The binder covers a patch near the N terminus of the DNA repair protein RecO from Rickettsia: an extended stretch of chain, one face of a helix, and the acidic loop that follows it. The binder is a nanobody, numbered sequentially rather than by an antibody scheme. All structures here are predicted, and each verdict on binding comes from assessing those models, not from an experiment.

Target sequence: MSIVYEIRNLEEARNFLSSVEEQLILTNHASSVKYYGMLAIDYMFKTLSKEFPEKVLDLTVNVGEDHAALFTAIKLGYKNIAYTGDSEEARGLLCGYQTVIASDCKERSNPENN

Starting nanobody: QVQLQESGGGLVQPGGSLRLSCAASGLTSSTILLSWYRQAPGKERELVATTFLNSDSAQYADSVKGRFTISRDNAKNTVSLQMNSLKPEDTAVYYCNLRQFNDDSTDRYWGQGTQVTVSS

Computed backbone of the complex, before any changes:
Amino acid sequence: MSIVYEIRNLEEARNFLSSVEEQLILTNHASSVKYYGMLAIDYMFKTLSKEFPEKVLDLTVNVGEDHAALFTAIKLGYKNIAYTGDSEEARGLLCGYQTVIASDCKERSNPENN
Amino acid sequence: QVQLQESGGGLVQPGGSLRLSCAASGLTSSTILLSWYRQAPGKERELVATTFLNSDSAQYADSVKGRFTISRDNAKNTVSLQMNSLKPEDTAVYYCNLRQFNDDSTDRYWGQGTQVTVSS
Repeated sequence: MSIVYEIRNLEEARNFLSSVEEQLILTNHASSVKYYGMLAIDYMFKTLSKEFPEKVLDLTVNVGEDHAALFTAIKLGYKNIAYTGDSEEARGLLCGYQTVIASDCKERSNPENN
Repeated sequence: QVQLQESGGGLVQPGGSLRLSCAASGLTSSTILLSWYRQAPGKERELVATTFLNSDSAQYADSVKGRFTISRDNAKNTVSLQMNSLKPEDTAVYYCNLRQFNDDSTDRYWGQGTQVTVSS
């Protein structure tokens, strides 16, 4: 079990990672997708993983409720994605991934006829 | 000024439980690690558990996994260590440690320590 560090920007993350002895998992705040966009978040994760390979054990990309960000994260190759939206298509895709925080993967999808 | 107030130590029989608390005040950053360390007589200080003050994730030393649980009350900036199934080898002074992370600096603070003694 590892602590999870939520990055906010590259400068703070570098100071944090250079200063800790612990190994950990990186994630982002759900709002980061709206504020930065997925490509910037991807750049920060990859930069920090390259700069601190001994401290960054894994990455979890938090896309919040953003469907487009979810598919972008999948396209970029992330396997650990946190998604809190309610798209049935999106939830079907996520149930095949290793780390999913969408609660509905534990239950069979309900085919909701809306 | 950051201040740490520890409480909850004492004497307990093997197999018993204790709950340590560390209350922090004067915090100026939103990225804060709070850790419990312990030091037994004649031994080096060792990390027991670490958590972010405002997060649910935690890390434990192998020797305490499954027996110790860290929890937090974010409204009071308090972190607690629930210690169950205590063994004589858990006897030590337990220290609260806080690391406060800013853009380009890190500040570290230590509590005064609280004695935990596990003995028949």

Each round changes nanobody residues in the best design so far, called the baseline. The residues they touch belong to the target.

Round 1 changes Phe52 to Leu and Gln59 to His in CDR2, and Asp103 and Asp104 to Tyr in CDR3. Phe52 lies against target Ile3, Val4, Tyr5 and Phe16, and Gln59 hydrogen-bonds to the Gln23 backbone. Asp103 sits near Glu12, while Asp104 grazes Asn15. Predicted binding is stronger, and this becomes the baseline. His59 now meets target Ile3 and Glu22, and Tyr103 rests on Glu11 and Glu12, though Leu52 and Tyr104 make only light contact. Removing negative charge beside the acidic helix plausibly helps, but no change is tested alone.

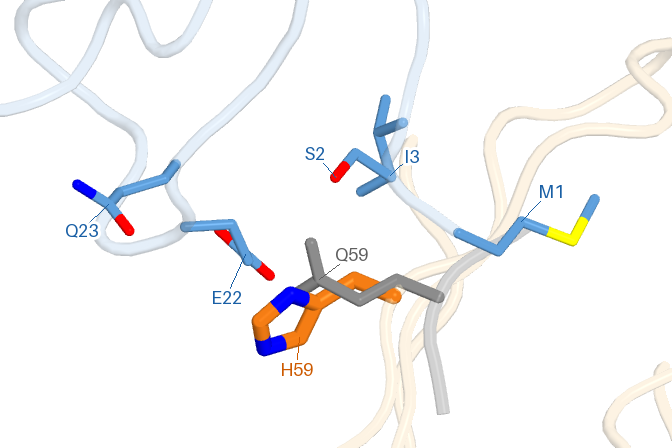
Gln59 to His near target Ile3, Glu22 and Gln23, with the old side chain gray, the new one orange and target residues blue. In every panel, a dashed line is a polar contact in that particular model; some don't hold up in repeat predictions, and the text doesn't count them.

Round 2 changes Ser55 to Thr and Ser57 to Asp, both in CDR2. Ser55 has no lasting contact, while Ser57 touches target Ile3 and Val4 and hydrogen-bonds to the Val4 backbone. The pair is expected to enhance affinity and is carried forward. Thr55 stays off the target, and Asp57 keeps the bond while touching Ser2 and Ile3. Nanobody Ala58 shifts its backbone bond from target Ser2 to Met1, and Arg99 trades its Glu21 salt bridge for a bond to the Ser19 backbone. A better fit along the target's N terminus may explain the gain.

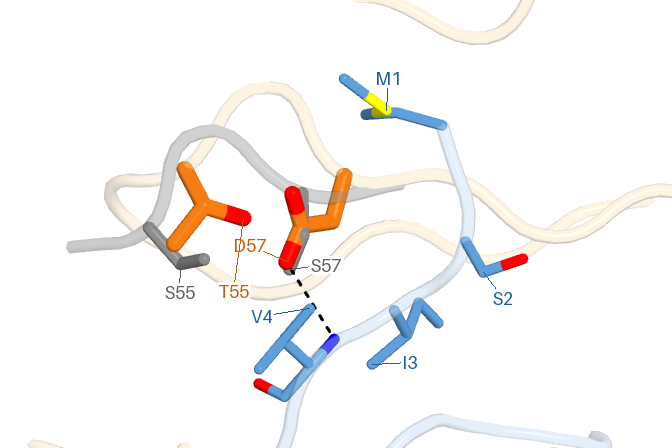
Ser57 to Asp and Ser55 to Thr, with target Met1 through Val4.

Round 3 changes Leu33 to Val in CDR1, and Asn102 to Arg and Tyr103 to Phe in CDR3. Leu33 touches target Phe16, Tyr103 touches Glu12, and Asn102 has no regular partner. Predicted binding is much weaker, so the baseline stays. The model cannot place this variant reliably, leaving no new contacts to read. Valine may be too short to reach Phe16.

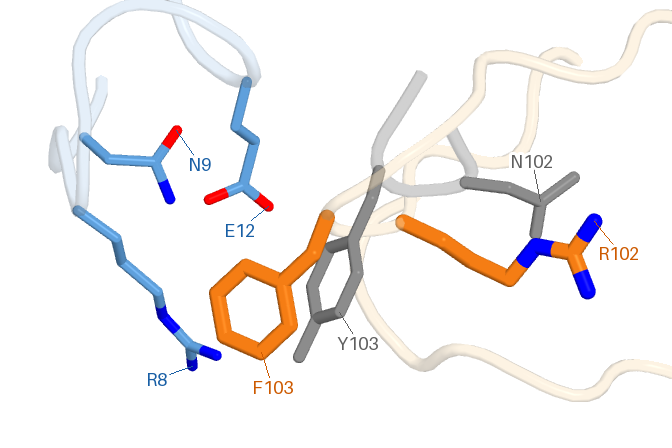
Tyr103 to Phe and Asn102 to Arg, with target Arg8, Asn9 and Glu12.

Round 4 changes Asp57 back to Ser and Asn102 to Ser. Asp57 holds target Ser2, Ile3 and the Val4 backbone, while Asn102 is unengaged. This is expected to hurt, and neither change is kept. Ser57 retains the Val4 bond and Ser102 gains a backbone bond to target Asn15, but the bonds from Ala58 to Met1 and from Arg99 to Ser19 disappear. Both arrived in round 2, suggesting that aspartate supports that arrangement.

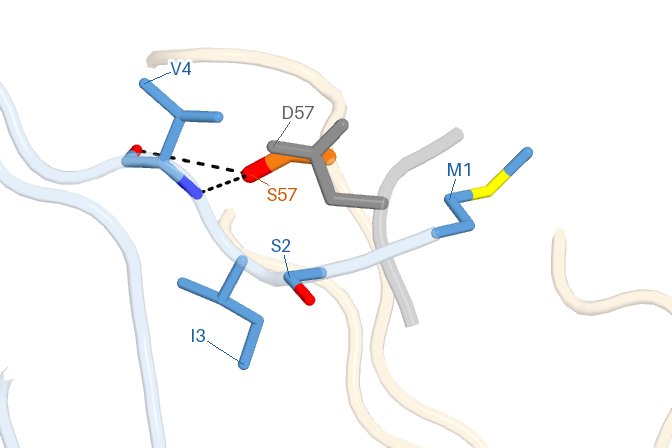
Asp57 to Ser, with target Met1 through Val4.

Round 5 changes Phe101 to Trp and Arg108 to Val in CDR3. Phe101 rests on target Phe16 and Ser19, and Arg108 hydrogen-bonds to the Ser19 backbone. Predicted binding is sharply reduced, and the variant is dropped. No dependable complex emerges. Tryptophan may fit poorly against the helix, and valine has no side-chain donor to replace arginine's.

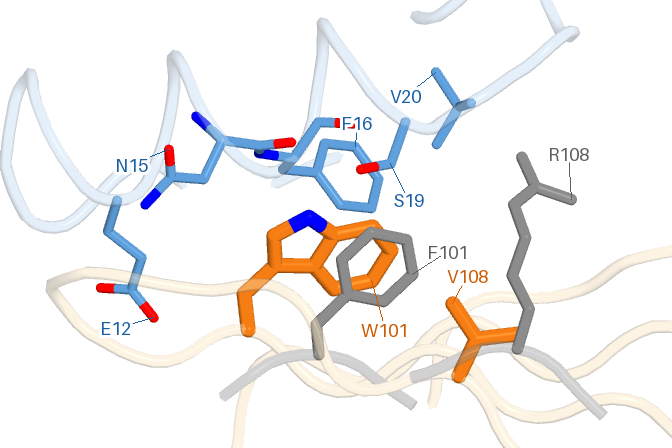
Phe101 to Trp and Arg108 to Val, with target Asn15, Phe16, Ser19 and Val20.

Round 6 changes Thr50 to Ile and Leu52 to Ile in CDR2, plus Phe101 to Trp and Tyr104 to Phe. Thr50 touches target Ile3 and hydrogen-bonds to Glu22, Leu52 touches Ile3, Phe101 meets Phe16 and Ser19, and Tyr104 meets Glu11. The set is expected to reduce affinity greatly and is discarded. Its placement is uncertain, but isoleucine cannot supply the hydroxyl that Glu22 accepts, and Trp101 is again a suspect.

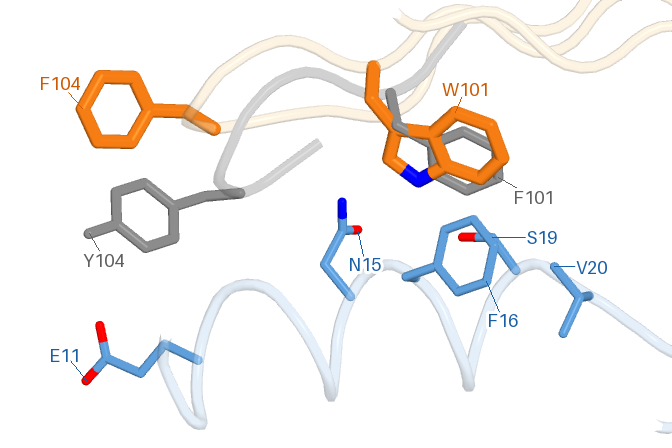
Phe101 to Trp and Tyr104 to Phe, overlaid on the earlier design's pose near target Glu11, Phe16 and Ser19.

Round 7 changes Asp57 and His59 to Asn, and Arg99 to Met in CDR3. Asp57 lines the target's N terminus, His59 touches Ile3 and Glu22, and Arg99 forms a salt bridge with Glu22 and bonds to Ser19. Predicted binding is far weaker, and the baseline holds. The binding mode is unresolved. Losing the positive charge opposite Glu22 is a likely contributor.

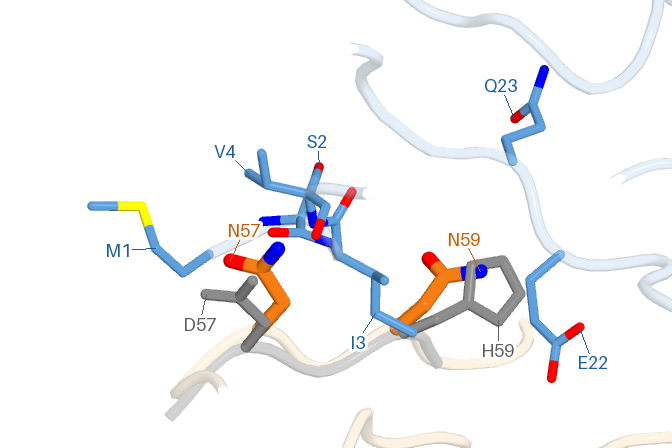
Asp57 to Asn and His59 to Asn, overlaid on the earlier design's pose near target Ile3, Val4 and Glu22.

Round 8 changes Thr31 to Ile in CDR1 and Leu52 to Ser. They touch target Phe16 and Ile3, respectively. This is expected to hurt considerably and is not adopted. Ile31 still reaches Phe16, but Ser52 loses contact, and Ala58 no longer bonds to target Met1. Serine is probably too small and polar to cover Ile3, and a new bond from nanobody Tyr37 to target Glu21 does not compensate.

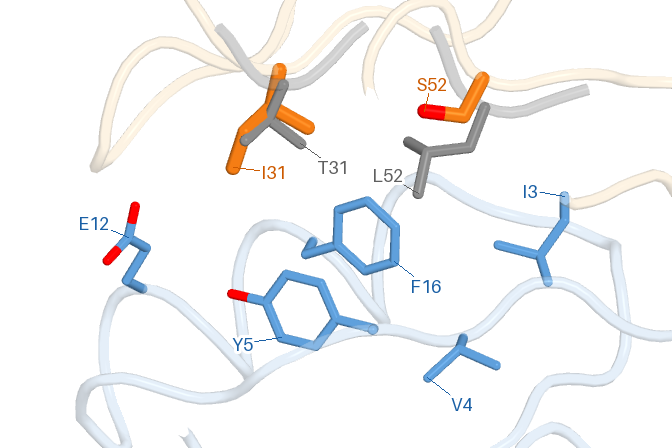
Thr31 to Ile and Leu52 to Ser, with target Ile3, Tyr5 and Phe16.

Round 9 changes Leu33 to Met, Asp57 to Lys, Arg99 to Lys and Phe101 to Asn. Leu33 and Phe101 share target Phe16, Asp57 bonds to Val4, and Arg99 pairs with Glu22. Predicted binding falls steeply, so none is kept. With no trustworthy model, the cause is open, though asparagine offers Phe16 little nonpolar surface.

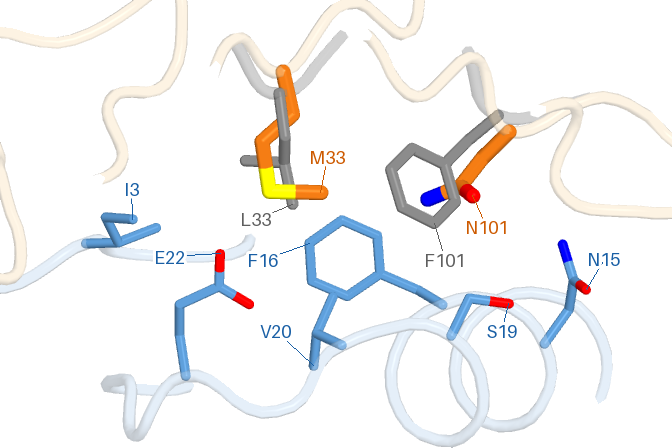
Phe101 to Asn and Leu33 to Met, overlaid on the earlier design's pose near target Phe16, Ser19 and Val20.

Round 10 changes Thr50 to Met, His59 to Tyr, Asn102 to Asp and Tyr104 to Phe. Thr50 and His59 both contact target Ile3 and Glu22, Tyr104 touches Glu11, and Asn102 is free. A large loss of affinity is expected, and the baseline remains. The nanobody finds no convincing position. Larger side chains may crowd Ile3 and Glu22, while Asp102 returns negative charge near the acidic helix.

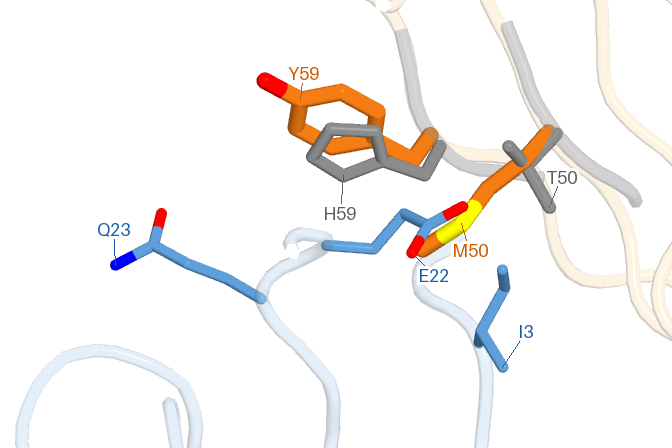
His59 to Tyr and Thr50 to Met, overlaid on the earlier design's pose near target Ile3, Glu22 and Gln23.

Round 11 changes Thr50 to Asn, Ala58 to Val, Phe101 to Val and Ser105 to Leu. Thr50 bonds to target Glu22 and Phe101 covers Phe16, while Ala58 in CDR2 and Ser105 in CDR3 make backbone bonds to Met1 and Asn15. Predicted binding is greatly reduced, and the set is rejected. The complex is too uncertain to interpret, although losing the ring beside Phe16 could contribute.

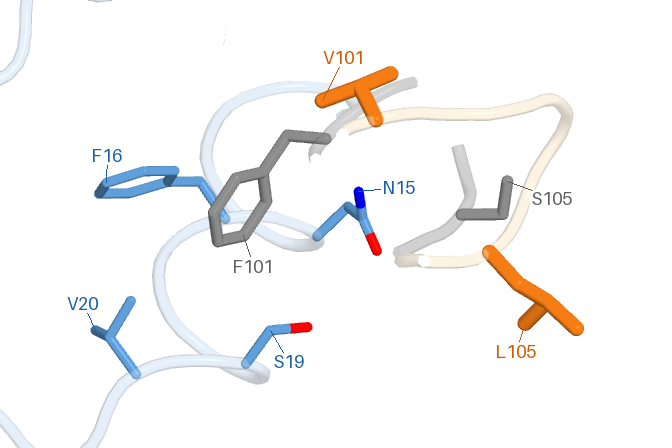
Phe101 to Val and Ser105 to Leu, overlaid on the earlier design's pose near target Asn15, Phe16 and Ser19.

Round 12 changes Ser35 to Thr at the end of CDR1 and Thr106 to Ile in CDR3. Ser35 brushes target Glu22, while Thr106 rests on Ser19 and hydrogen-bonds to it and Asn15. The pair is expected to hurt badly and is set aside. No reliable structure results, and added bulk at either position could be responsible.

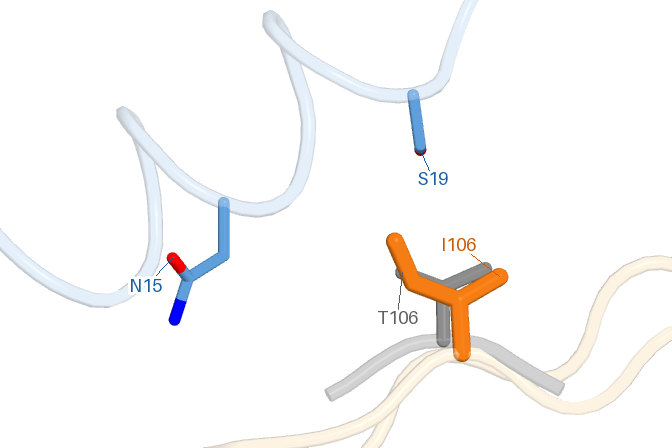
Thr106 to Ile, with target Asn15 and Ser19.

Round 13 changes Asn102 to Ser, Tyr103 to Leu and Thr106 to Val. Asn102 lacks a partner, Tyr103 touches target Glu12, and Thr106 bonds to Asn15 and Ser19. Predicted binding is improved, giving a new baseline. Ser102 skims Asn15, Leu103 keeps the Glu12 contact, and Val106 stays on Ser19 without hydrogen bonds. Valine is close to threonine in shape, so size may matter more here than the hydroxyl. The contacts do not explain the gain itself.

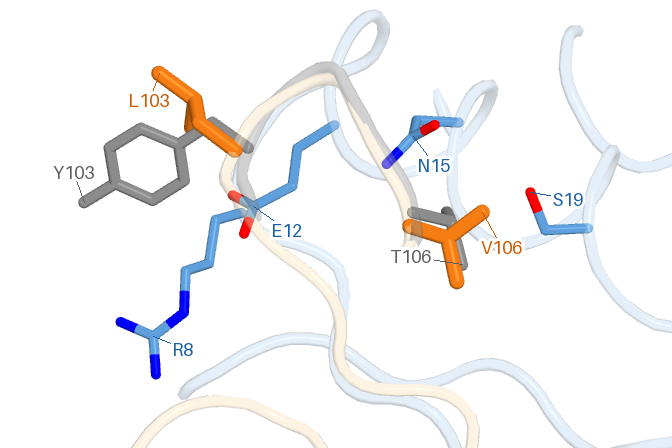
Tyr103 to Leu and Thr106 to Val, with target Glu12, Asn15 and Ser19.

Round 14 changes Thr50 to Ser, His59 to Thr and Tyr104 to Leu. The first two touch target Ile3 and Glu22, and Tyr104 touches Glu11. Predicted binding is much weaker, so the baseline stands. Ser50 keeps the Glu22 bond but leaves Ile3, Thr59 keeps both partners, and Leu104 meets Glu11 and Glu12. Nanobody Leu33 slips from target Phe16 to Val20, and Ala58 loses Met1. Threonine's methyl group may help seat the interface, since the hydroxyl is still present.

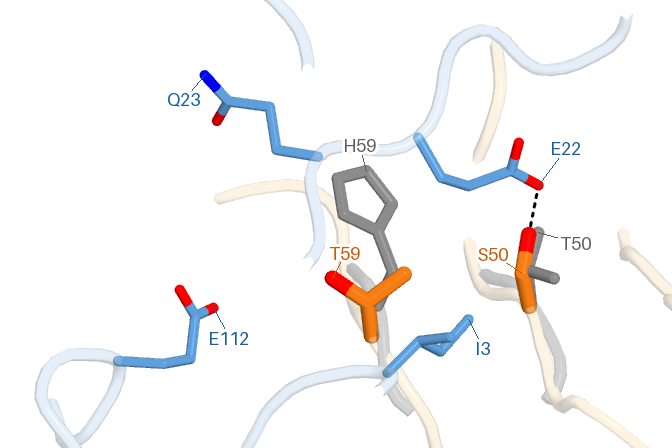
His59 to Thr and Thr50 to Ser, with target Ile3, Glu22 and Gln23.

Round 15 changes Thr31 to Gln, Phe101 to Ser and Leu103 to Val. Thr31 and Phe101 contact target Phe16, and Leu103 contacts Glu12. The combination is expected to reduce affinity severely and is not kept. The model settles on no clear complex, perhaps because Phe16 loses nonpolar cover.

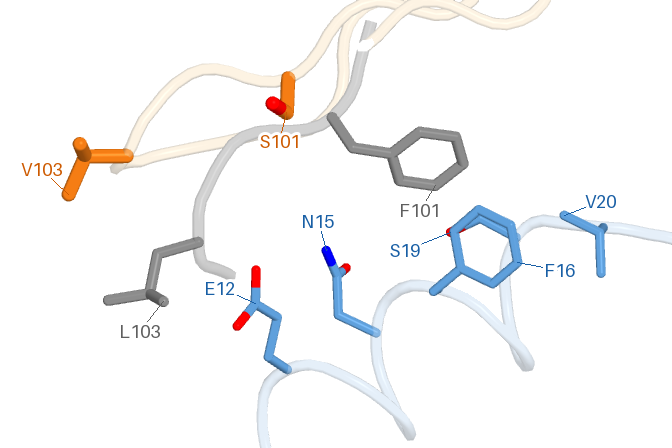
Phe101 to Ser and Leu103 to Val, overlaid on the earlier design's pose near target Glu12, Phe16 and Ser19.

Round 16 changes Phe101 to Leu and Ser105 to Tyr. Phe101 lies against target Phe16 and Ser19, and Ser105 makes a backbone bond to Asn15. Predicted binding is far weaker, and the baseline is retained. The docking is again unreliable. Leucine may not substitute for a flat ring, or tyrosine may crowd the helix.

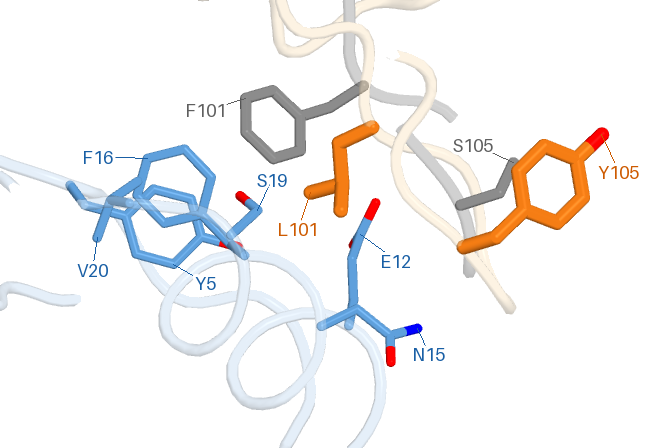
Phe101 to Leu and Ser105 to Tyr, with target Asn15, Phe16 and Ser19.

The best design is that of round 13, which also carries the changes from rounds 1 and 2. Its interface is confidently modelled, and its predicted binding is far stronger than the starting nanobody's.

Final nanobody: QVQLQESGGGLVQPGGSLRLSCAASGLTSSTILLSWYRQAPGKERELVATTLLNTDDAHYADSVKGRFTISRDNAKNTVSLQMNSLKPEDTAVYYCNLRQFSLYSVDRYWGQGTQVTVSS

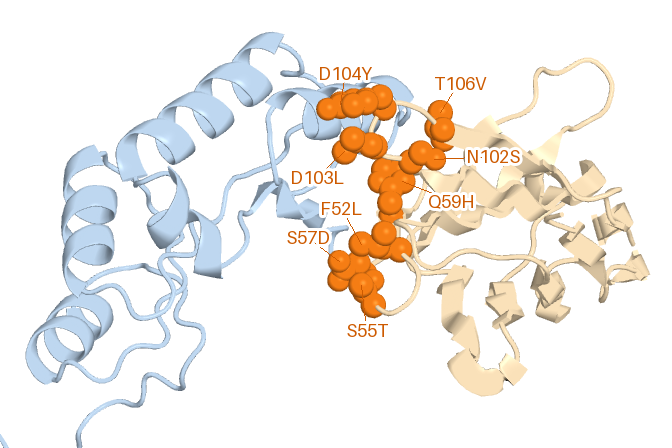
The final complex, with the target pale blue, the nanobody pale orange and side chains that differ from the start as orange spheres.

The predictions favor a binder that covers target Phe16 and Ile3 with nonpolar surface. Nanobody Thr31, Leu33 and Phe101 surround Phe16, and every variant replacing Phe101 fares far worse, though always with other changes present. Thr50, Leu52 and His59 cover Ile3, while Asp57 and Ala58 bond to the neighboring target backbone. For target Glu22, the models favor Thr50's hydroxyl and Arg99's positive charge.

Along the helix, they favor uncharged residues at nanobody positions 103 and 104, a compact one at 106, and the bonds from Ser105 to target Asn15 and Arg108 to target Ser19. They suggest avoiding acidic side chains beside target Glu11 and Glu12, small polar ones at nanobody positions 52 and 101, and replacements for Thr50. Because the changes come in groups, these preferences remain inferences.